The starting design is a 66-residue helical minibinder that lays its first helix against an NAD(P)H-dependent oxidoreductase, with its second helix and the start of its third adding to the interface. Every structure and every effect on binding described here is computed, not measured.

Target sequence: MKILALCGSLRPESSNMSILKTIQTWLPDGVQYEIYDNIGLLPHFDPTFNHEDVPGEVVRFRRLIANADGVIICTPEYVFGLPGSLKNALDWTASSGEFNEKPVAIITASSSGENAHASLKIIMNVLTSHVPDTSTLLISYIRTKINSQSQITDAETIDKLHSVLQSFLQHISGKLPN

Starting binder: SERRERLLEMYARRFKRLLRKEVEERGIDLSDEEMVEAIKTFFRRNFPFLAELGRFDDIIREVVAE

Co-folded model of the target and the binder:
């Protein structure tokens, strides 16, 4: 089983990165887990050229998604929306279809996050076919729930993250070949 | 290509299903022209690959007709 994680924040010390690193410590033995670290290096999406002259980092990004059994997206909200880097990454995959039928978990962790969370659920339900509501989580007021050592300290948030992870892993298992 | 066309049609069907769900759950009035334009703007912004095919107007019309 191979899981790819996408962080919507470019800051290495972000709360969203802390969540993704915490999830890594909860995964069963034998699960391969990679946090994609080049989302800020993807060129701006060009709908007129994305078919024939695809930049090498876009090719690599698409391949990572194609080879993953599931993808976890963890993102903040910026100015009532998704970070531009994350939206850009998703646009590069739409015409090539790497998310089609791909199990996805959505975690939105921000001060509020309601608008970004709603938008991302709609986008990913189109791209994948279906994101179970139990594989999605909005965490508001995230700064009050993570300490200065990048540890999640809020018990309810920990329980909800475990539930999202369990739902996501079950979704992957239901799609794997017998 | 044929694969790309099938993918875009699949996305269009998923968008239509999601739009029907949102209309029903939120009680959206699709006879309200300002609401319809807001929906079109949201989906053109978030699904530029569908806008390229001119599908949004057709999809919204189909939802309204039902």
């Amino acid at each position: 089983m191979k899981i790819l994680a996408l962080c919507g924040s470019l800051r290495p010390e972000s709360s969203n990165m802390s969540i993704l690193k915490t999830i890594q410590t909860w995964l069963p033995d034998g699960v391969q887990y990679e946090i994609y670290d080049n989302i800020g290096l993807l060129p701006h999406f060009d709908p007129t050229f994305n078919h024939e002259d695809v930049p090498g980092e876009v090719v690599r990004f698409r391949r990572l998604i194609a080879n993953a059994d599931g993808v976890i997206i963890c993102t903040p909200e910026y100015v009532f929306g998704l970070p531009g880097s994350l939206k850009n990454a998703l646009d590069w995959t739409a015409s090539s279809g790497e998310f089609n039928e791909k199990p996805v978990a959505i975690i939105t962790a921000s001060s509020s996050g309601e608008n970004a969370h709603a938008s991302l659920k709609i986008i990913m339900n189109v791209l994948t076919s279906h994101v179970p509501d139990t594989s999605t989580l909005l965490i508001s007021y995230i700064r009050t729930k993570i300490n200065s050592q990048s540890q999640i300290t809020d018990a309810e948030t920990i329980d909800k993250l475990h539930s999202v992870l369990q739902s996501f892993l079950q979704h992957i298992s239901g799609k794997l070949p017998n | 290509s044929e694969r790309r066309e099938r993918l875009l049609e699949m996305y269009a069907r998923r968008f239509k299903r999601l739009l029907r769900k949102e209309v029903e759950e939120r009680g959206i009035d699709l006879s309200d022209e300002e609401m319809v334009e807001a929906i079109k703007t949201f989906f053109r912004r978030n699904f530029p690959f569908l806008a390229e095919l001119g599908r949004f107007d057709d999809i919204i019309r189909e939802v309204v007709a039902e």

On the binder's helix 1, Tyr11 lies against target Ala94, Val126 and Leu127, while Arg14 reaches target Asn100 and Glu101. Further along, binder Phe42, Asn46 and Phe47 cover a largely hydrophobic patch around target Ile122 and Ile123.

The first mutant is Phe15Leu, at a helix 1 position where the ring only grazes target Val126. It scores far above the starting design and becomes the incumbent, the design on which further mutations are made. Leucine packs against that valine, and binder Arg4 picks up target Ser95. The smaller side chain may let the helix settle more closely.

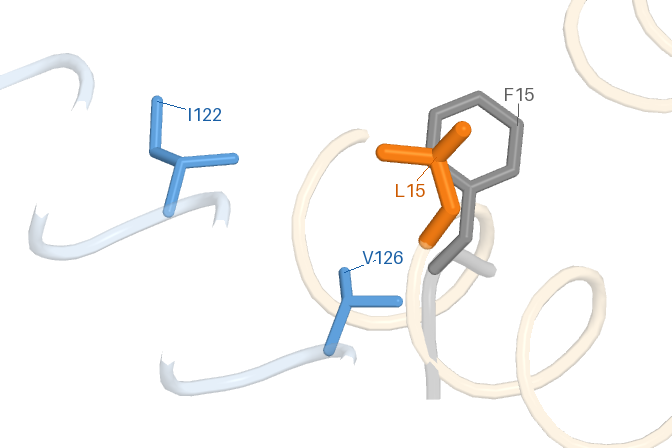
Phe15Leu beside target Ile122 and Val126, with the old side chain gray, the new one orange and target residues blue. The close-ups each come from a single predicted structure, whose polar contacts are dashed; the description keeps to bonds found in a majority of the models.

Tyr11Phe alters a residue that hydrogen-bonds to the backbone of target Ala94 while packing against Ala94, Val126 and Leu127. The mutation is predicted to weaken binding greatly. The ring keeps its neighbours, but the hydrogen bond goes, as does the packing of binder Asn46 on target Lys87. The hydroxyl probably helps fix the ring in place.

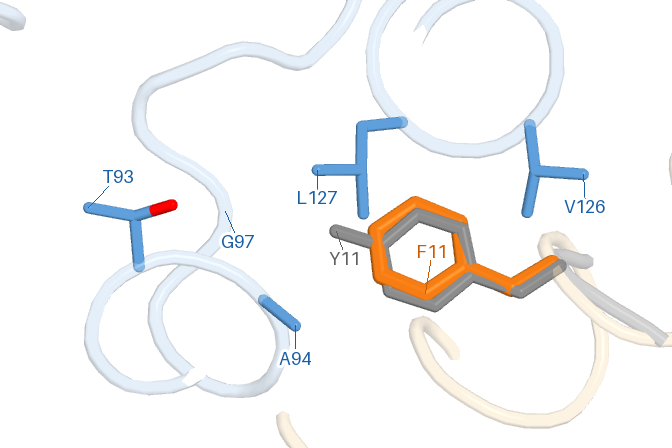
Tyr11Phe among target Ala94, Val126 and Leu127.

Met10Arg+Phe42Trp changes a helix 1 methionine that brushes target Asn100 and a helix 2 ring resting on target Ser119 and Ile122. The pair scores below the incumbent. Arg10 makes the same marginal contact, and Trp42 keeps only the isoleucine. Either mutation could be responsible.

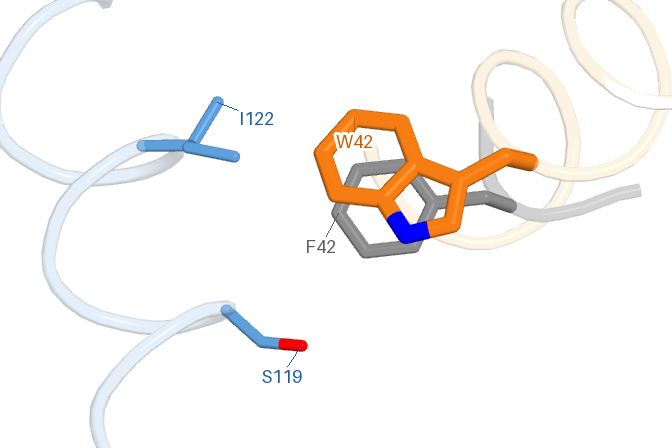
Phe42Trp with target Ser119 and Ile122.

Arg14Glu+Phe42Tyr changes that same ring along with an arginine that forms a salt bridge to target Glu101 and hydrogen bonds to target Asn100 and the Val126 backbone. This mutant comes out far behind in the prediction and cannot be placed reliably on the target. Putting a carboxylate near the target's glutamate is a plausible cause, though the two mutations are not separated.

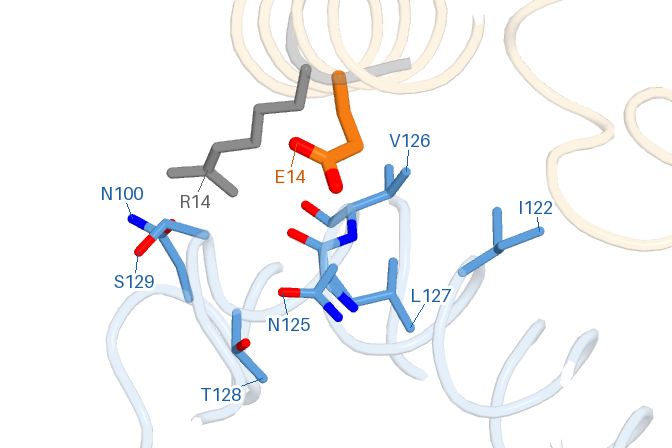
Arg14Glu, laid onto the incumbent's pose, near target Asn100, Val126 and Ser129.

Phe42Glu alone replaces the ring on target Ser119 and Ile122 with an acid. It scores below the incumbent. Glutamate hardly reaches the isoleucine, and amid other shifts binder Arg4 and Leu7 lose target Ser95. A charged group seems a poor cover for this nonpolar surface.

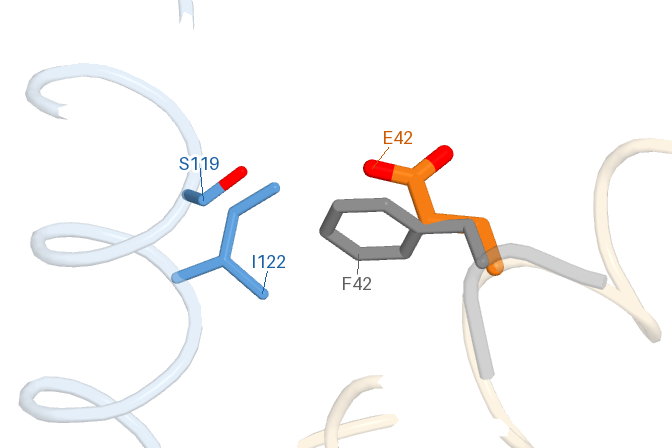
Phe42Glu beside target Ser119 and Ile122.

Arg14Tyr+Pro48Ala replaces the partner of target Glu101 and a helix 3 proline that sits against target Asp91. Predicted binding is much weaker, and no dependable bound arrangement emerges. Tyrosine cannot form the salt bridge, which may be the trouble, but the alanine could contribute too.

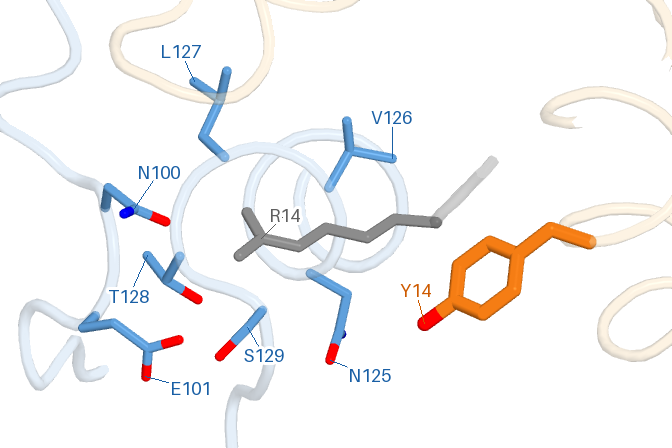
Arg14Tyr, superposed on the incumbent's pose, with target Asn100, Glu101 and Val126.

Tyr11Gln+Ile28Leu pairs a change to the tyrosine on target Ala94, Val126 and Leu127 with one in a binder loop that has no stable target contact. The mutant scores far below the incumbent. Glutamine preserves the backbone hydrogen bond but loses target Leu127, and binder Arg14 lets go of target Asn100 and Glu101; Leu28 stays off the interface. Taken with Tyr11Phe, this suggests that position 11 needs both a ring and a donor.

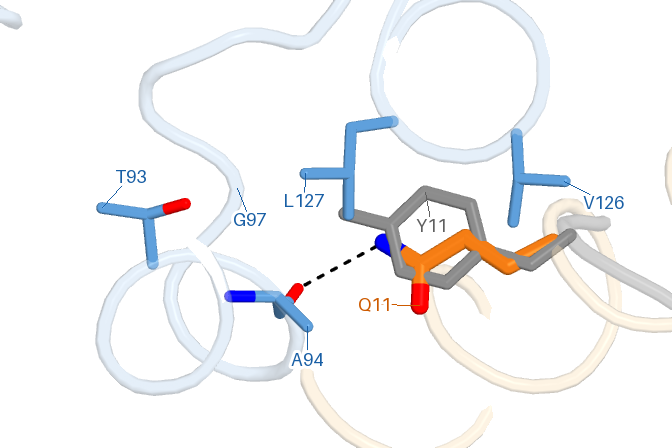
Tyr11Gln among target Ala94, Val126 and Leu127.

Pro48Tyr puts an aromatic residue where proline meets target Asp91. It falls far behind in the prediction. Tyrosine packs instead against target Phe45 and Pro47, while binder Arg4 and Leu7 come off target Ser95. Accommodating the ring may disturb the start of helix 1.

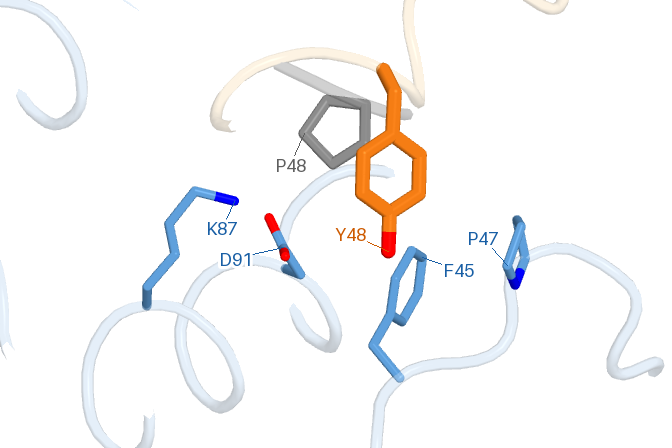
Pro48Tyr with target Phe45, Pro47 and Asp91.

Arg14Leu substitutes a hydrocarbon side chain for the one bonded to target Asn100, Glu101 and Val126. This is predicted to weaken binding sharply, and the binder's placement becomes uncertain. Here the arginine's importance is isolated, and the likely explanation is that leucine supplies neither its charge nor its side-chain hydrogen bonds.

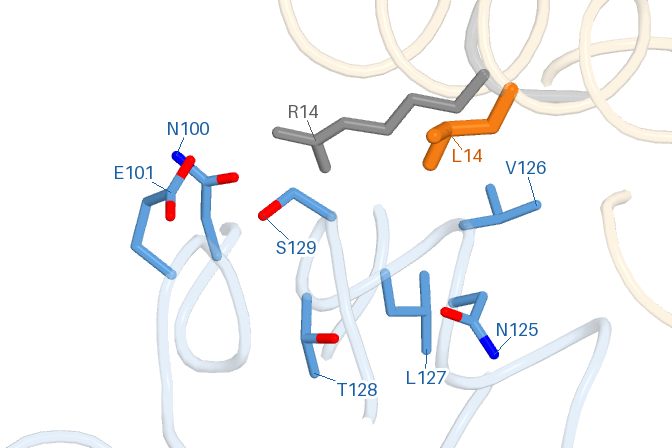
Arg14Leu, laid onto the incumbent's pose, near target Asn100, Glu101 and Val126.

Met10Ile+Arg17Ile changes two helix 1 residues that lightly touch target Asn100 and Ser129, respectively. Together they score far below the incumbent. Ile10 grazes target Thr128, Ile17 has no lasting contact, and binder Arg14 swaps target Asn100 and Glu101 for Asn125. The β-branched side chains may disturb the helix around the arginine, although their shares are unknown.

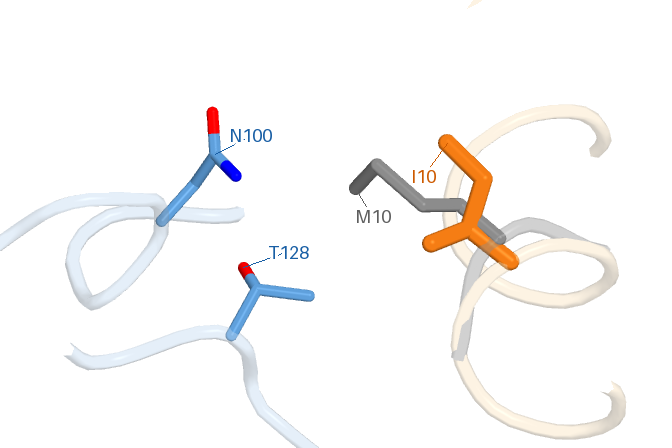
Met10Ile with target Asn100 and Thr128.

Tyr11Val+Asn46Glu replaces the tyrosine on target Ala94 and a helix 2 asparagine that packs against target Lys87 and Ile123, its backbone hydrogen-bonding to the lysine. The prediction puts this mutant far behind, with no trustworthy docking. Valine offers neither ring nor hydroxyl, which could suffice whatever the glutamate does.

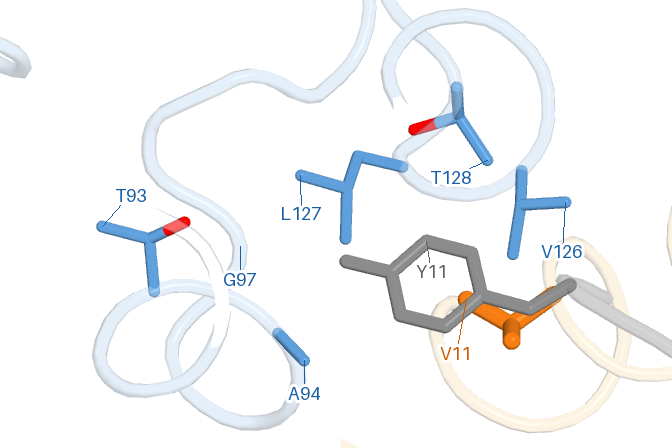
Tyr11Val near target Ala94, Val126 and Leu127.

Met10Ile+Tyr11Phe revisits the methionine near target Asn100 and the tyrosine bonded to target Ala94. It scores below the incumbent. Ile10 makes no steady contact, Phe11 again packs without the hydrogen bond, and binder Leu7 gains target Asn100. The missing hydroxyl is the likely cost, though the contacts do not clearly explain why the loss is milder than with Tyr11Phe alone.

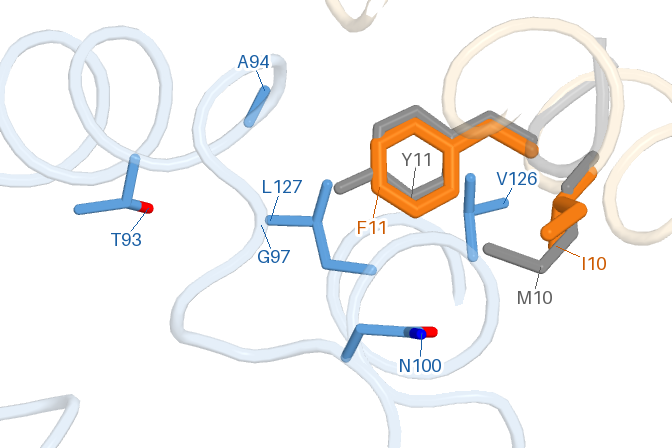
Met10Ile+Tyr11Phe with target Ala94, Asn100, Val126 and Leu127.

Glu9Arg+Pro48Leu reverses a helix 1 charge that has no steady target partner and replaces the proline on target Asp91. The pair is predicted to strengthen binding, and both mutations join Leu15 in the incumbent. Neither new residue holds a target contact. Elsewhere, binder Arg4 leaves target Ser95 to pack on target Pro47 and hydrogen-bond to its backbone, binder Leu7 gains target Ser96, and some packing on target Lys87 and Ile122 is lost. The benefit looks indirect, and this mutant cannot apportion it.

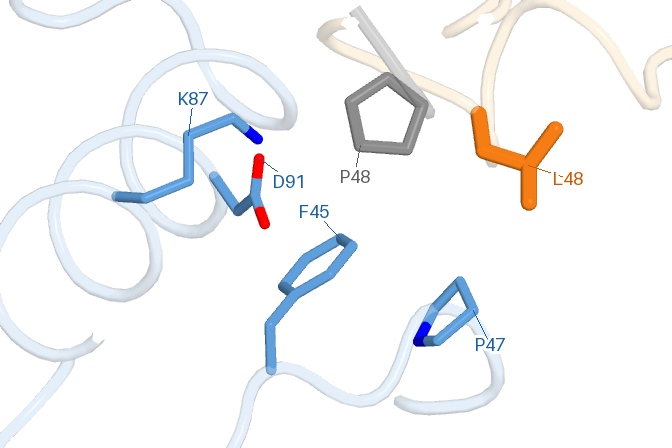
Pro48Leu near target Phe45, Pro47 and Asp91.

Phe42Trp now comes alone, at a ring that in this incumbent lies on target Ile122, Ile123 and Val126. It comes out ahead in the prediction and is kept. Tryptophan touches the same residues, perhaps covering them more fully. Its earlier showing may reflect the accompanying Met10Arg or the different seating of the binder.

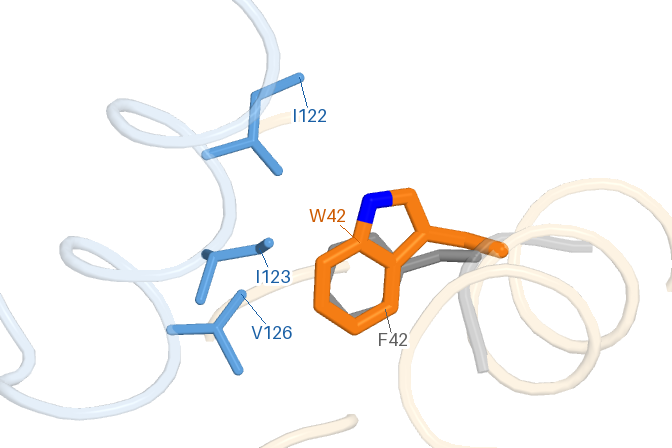
Phe42Trp against target Ile122, Ile123 and Val126.

Arg9Glu restores the original acid at a position still without steady target contact. The mutant scores far below the incumbent. Glutamate makes no contact either, but binder Arg4 loses its hold on the target loop at Pro47 and Phe49, and added packing elsewhere does not compensate. Arg9 therefore matters in this background, possibly through longer-range electrostatics or by influencing where Arg4 points.

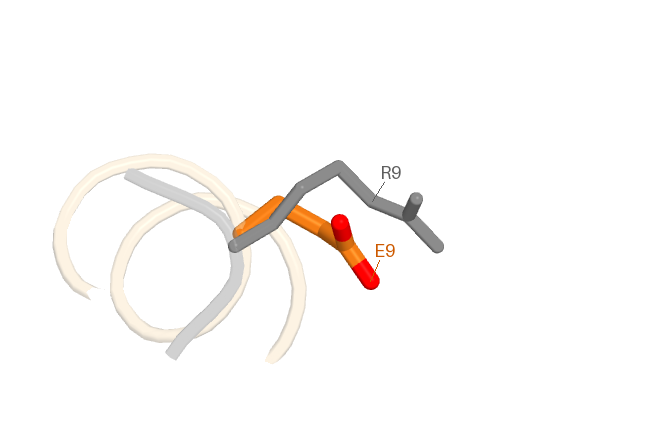
Arg9Glu, with no target residue close enough to be drawn.

Leu15Phe+Trp42Phe returns phenylalanine to two positions, the first touching target Val126 and the second target Ile122, Ile123 and Val126. Binding is predicted to weaken. Phe15 adds target Ile122, while Phe42 loses target Ile123. The result agrees with the earlier single mutations and suggests that bulk is better placed at 42 than at 15.

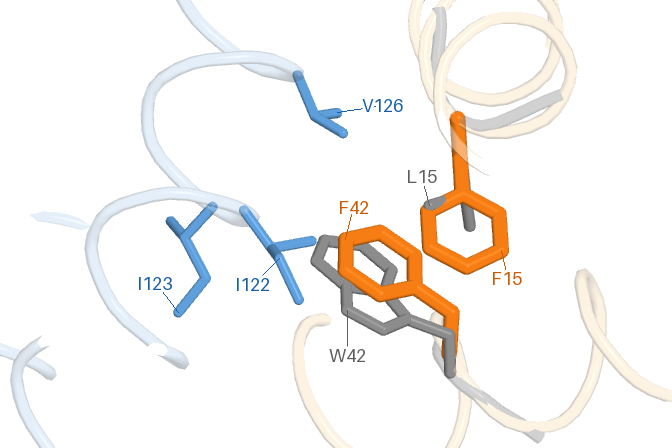
Leu15Phe+Trp42Phe with target Ile122, Ile123 and Val126.

Leu18Ile moves the branch point of a helix 1 side chain resting on target Asn125. It scores about level with the incumbent, which keeps its leucine. Isoleucine makes the same contact, so either shape appears acceptable here.

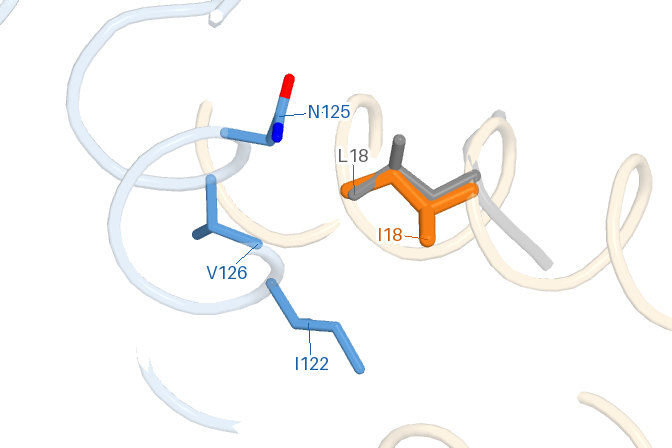
Leu18Ile beside target Ile122, Asn125 and Val126.

The best design overall is Glu9Arg+Phe15Leu+Phe42Trp+Pro48Leu. It scores far above the start, and its interface is predicted with confidence.

Final binder: SERRERLLRMYARRLKRLLRKEVEERGIDLSDEEMVEAIKTWFRRNFLFLAELGRFDDIIREVVAE

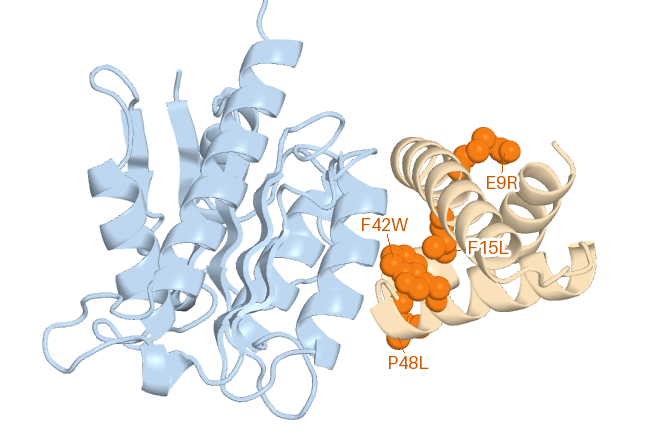
The final complex, with the target pale blue, the binder pale orange and side chains that differ from the start as orange spheres.

Against this target, the predictions favor two anchors on the binder's helix 1: tyrosine at 11, combining ring packing with a hydrogen bond to the target's Ala94 backbone, and arginine at 14, engaging target Asn100, Glu101 and nearby backbone. Over target Ile122, Ile123 and Val126, they favor hydrophobic cover, with a large tryptophan at binder position 42 and a smaller leucine at 15. Position 18 accepts leucine or isoleucine. Arginine is much preferred to glutamate at 9 despite making no steady contact, while leucine at 48 is carried along without separate evidence of benefit.

The predictions argue against replacing either anchor, or placing glutamate at 42, phenylalanine at 15 or tyrosine at 48. Even mutations at the binder's rim deserve care, since several that score poorly also draw Arg14 or Arg4 away from their target partners.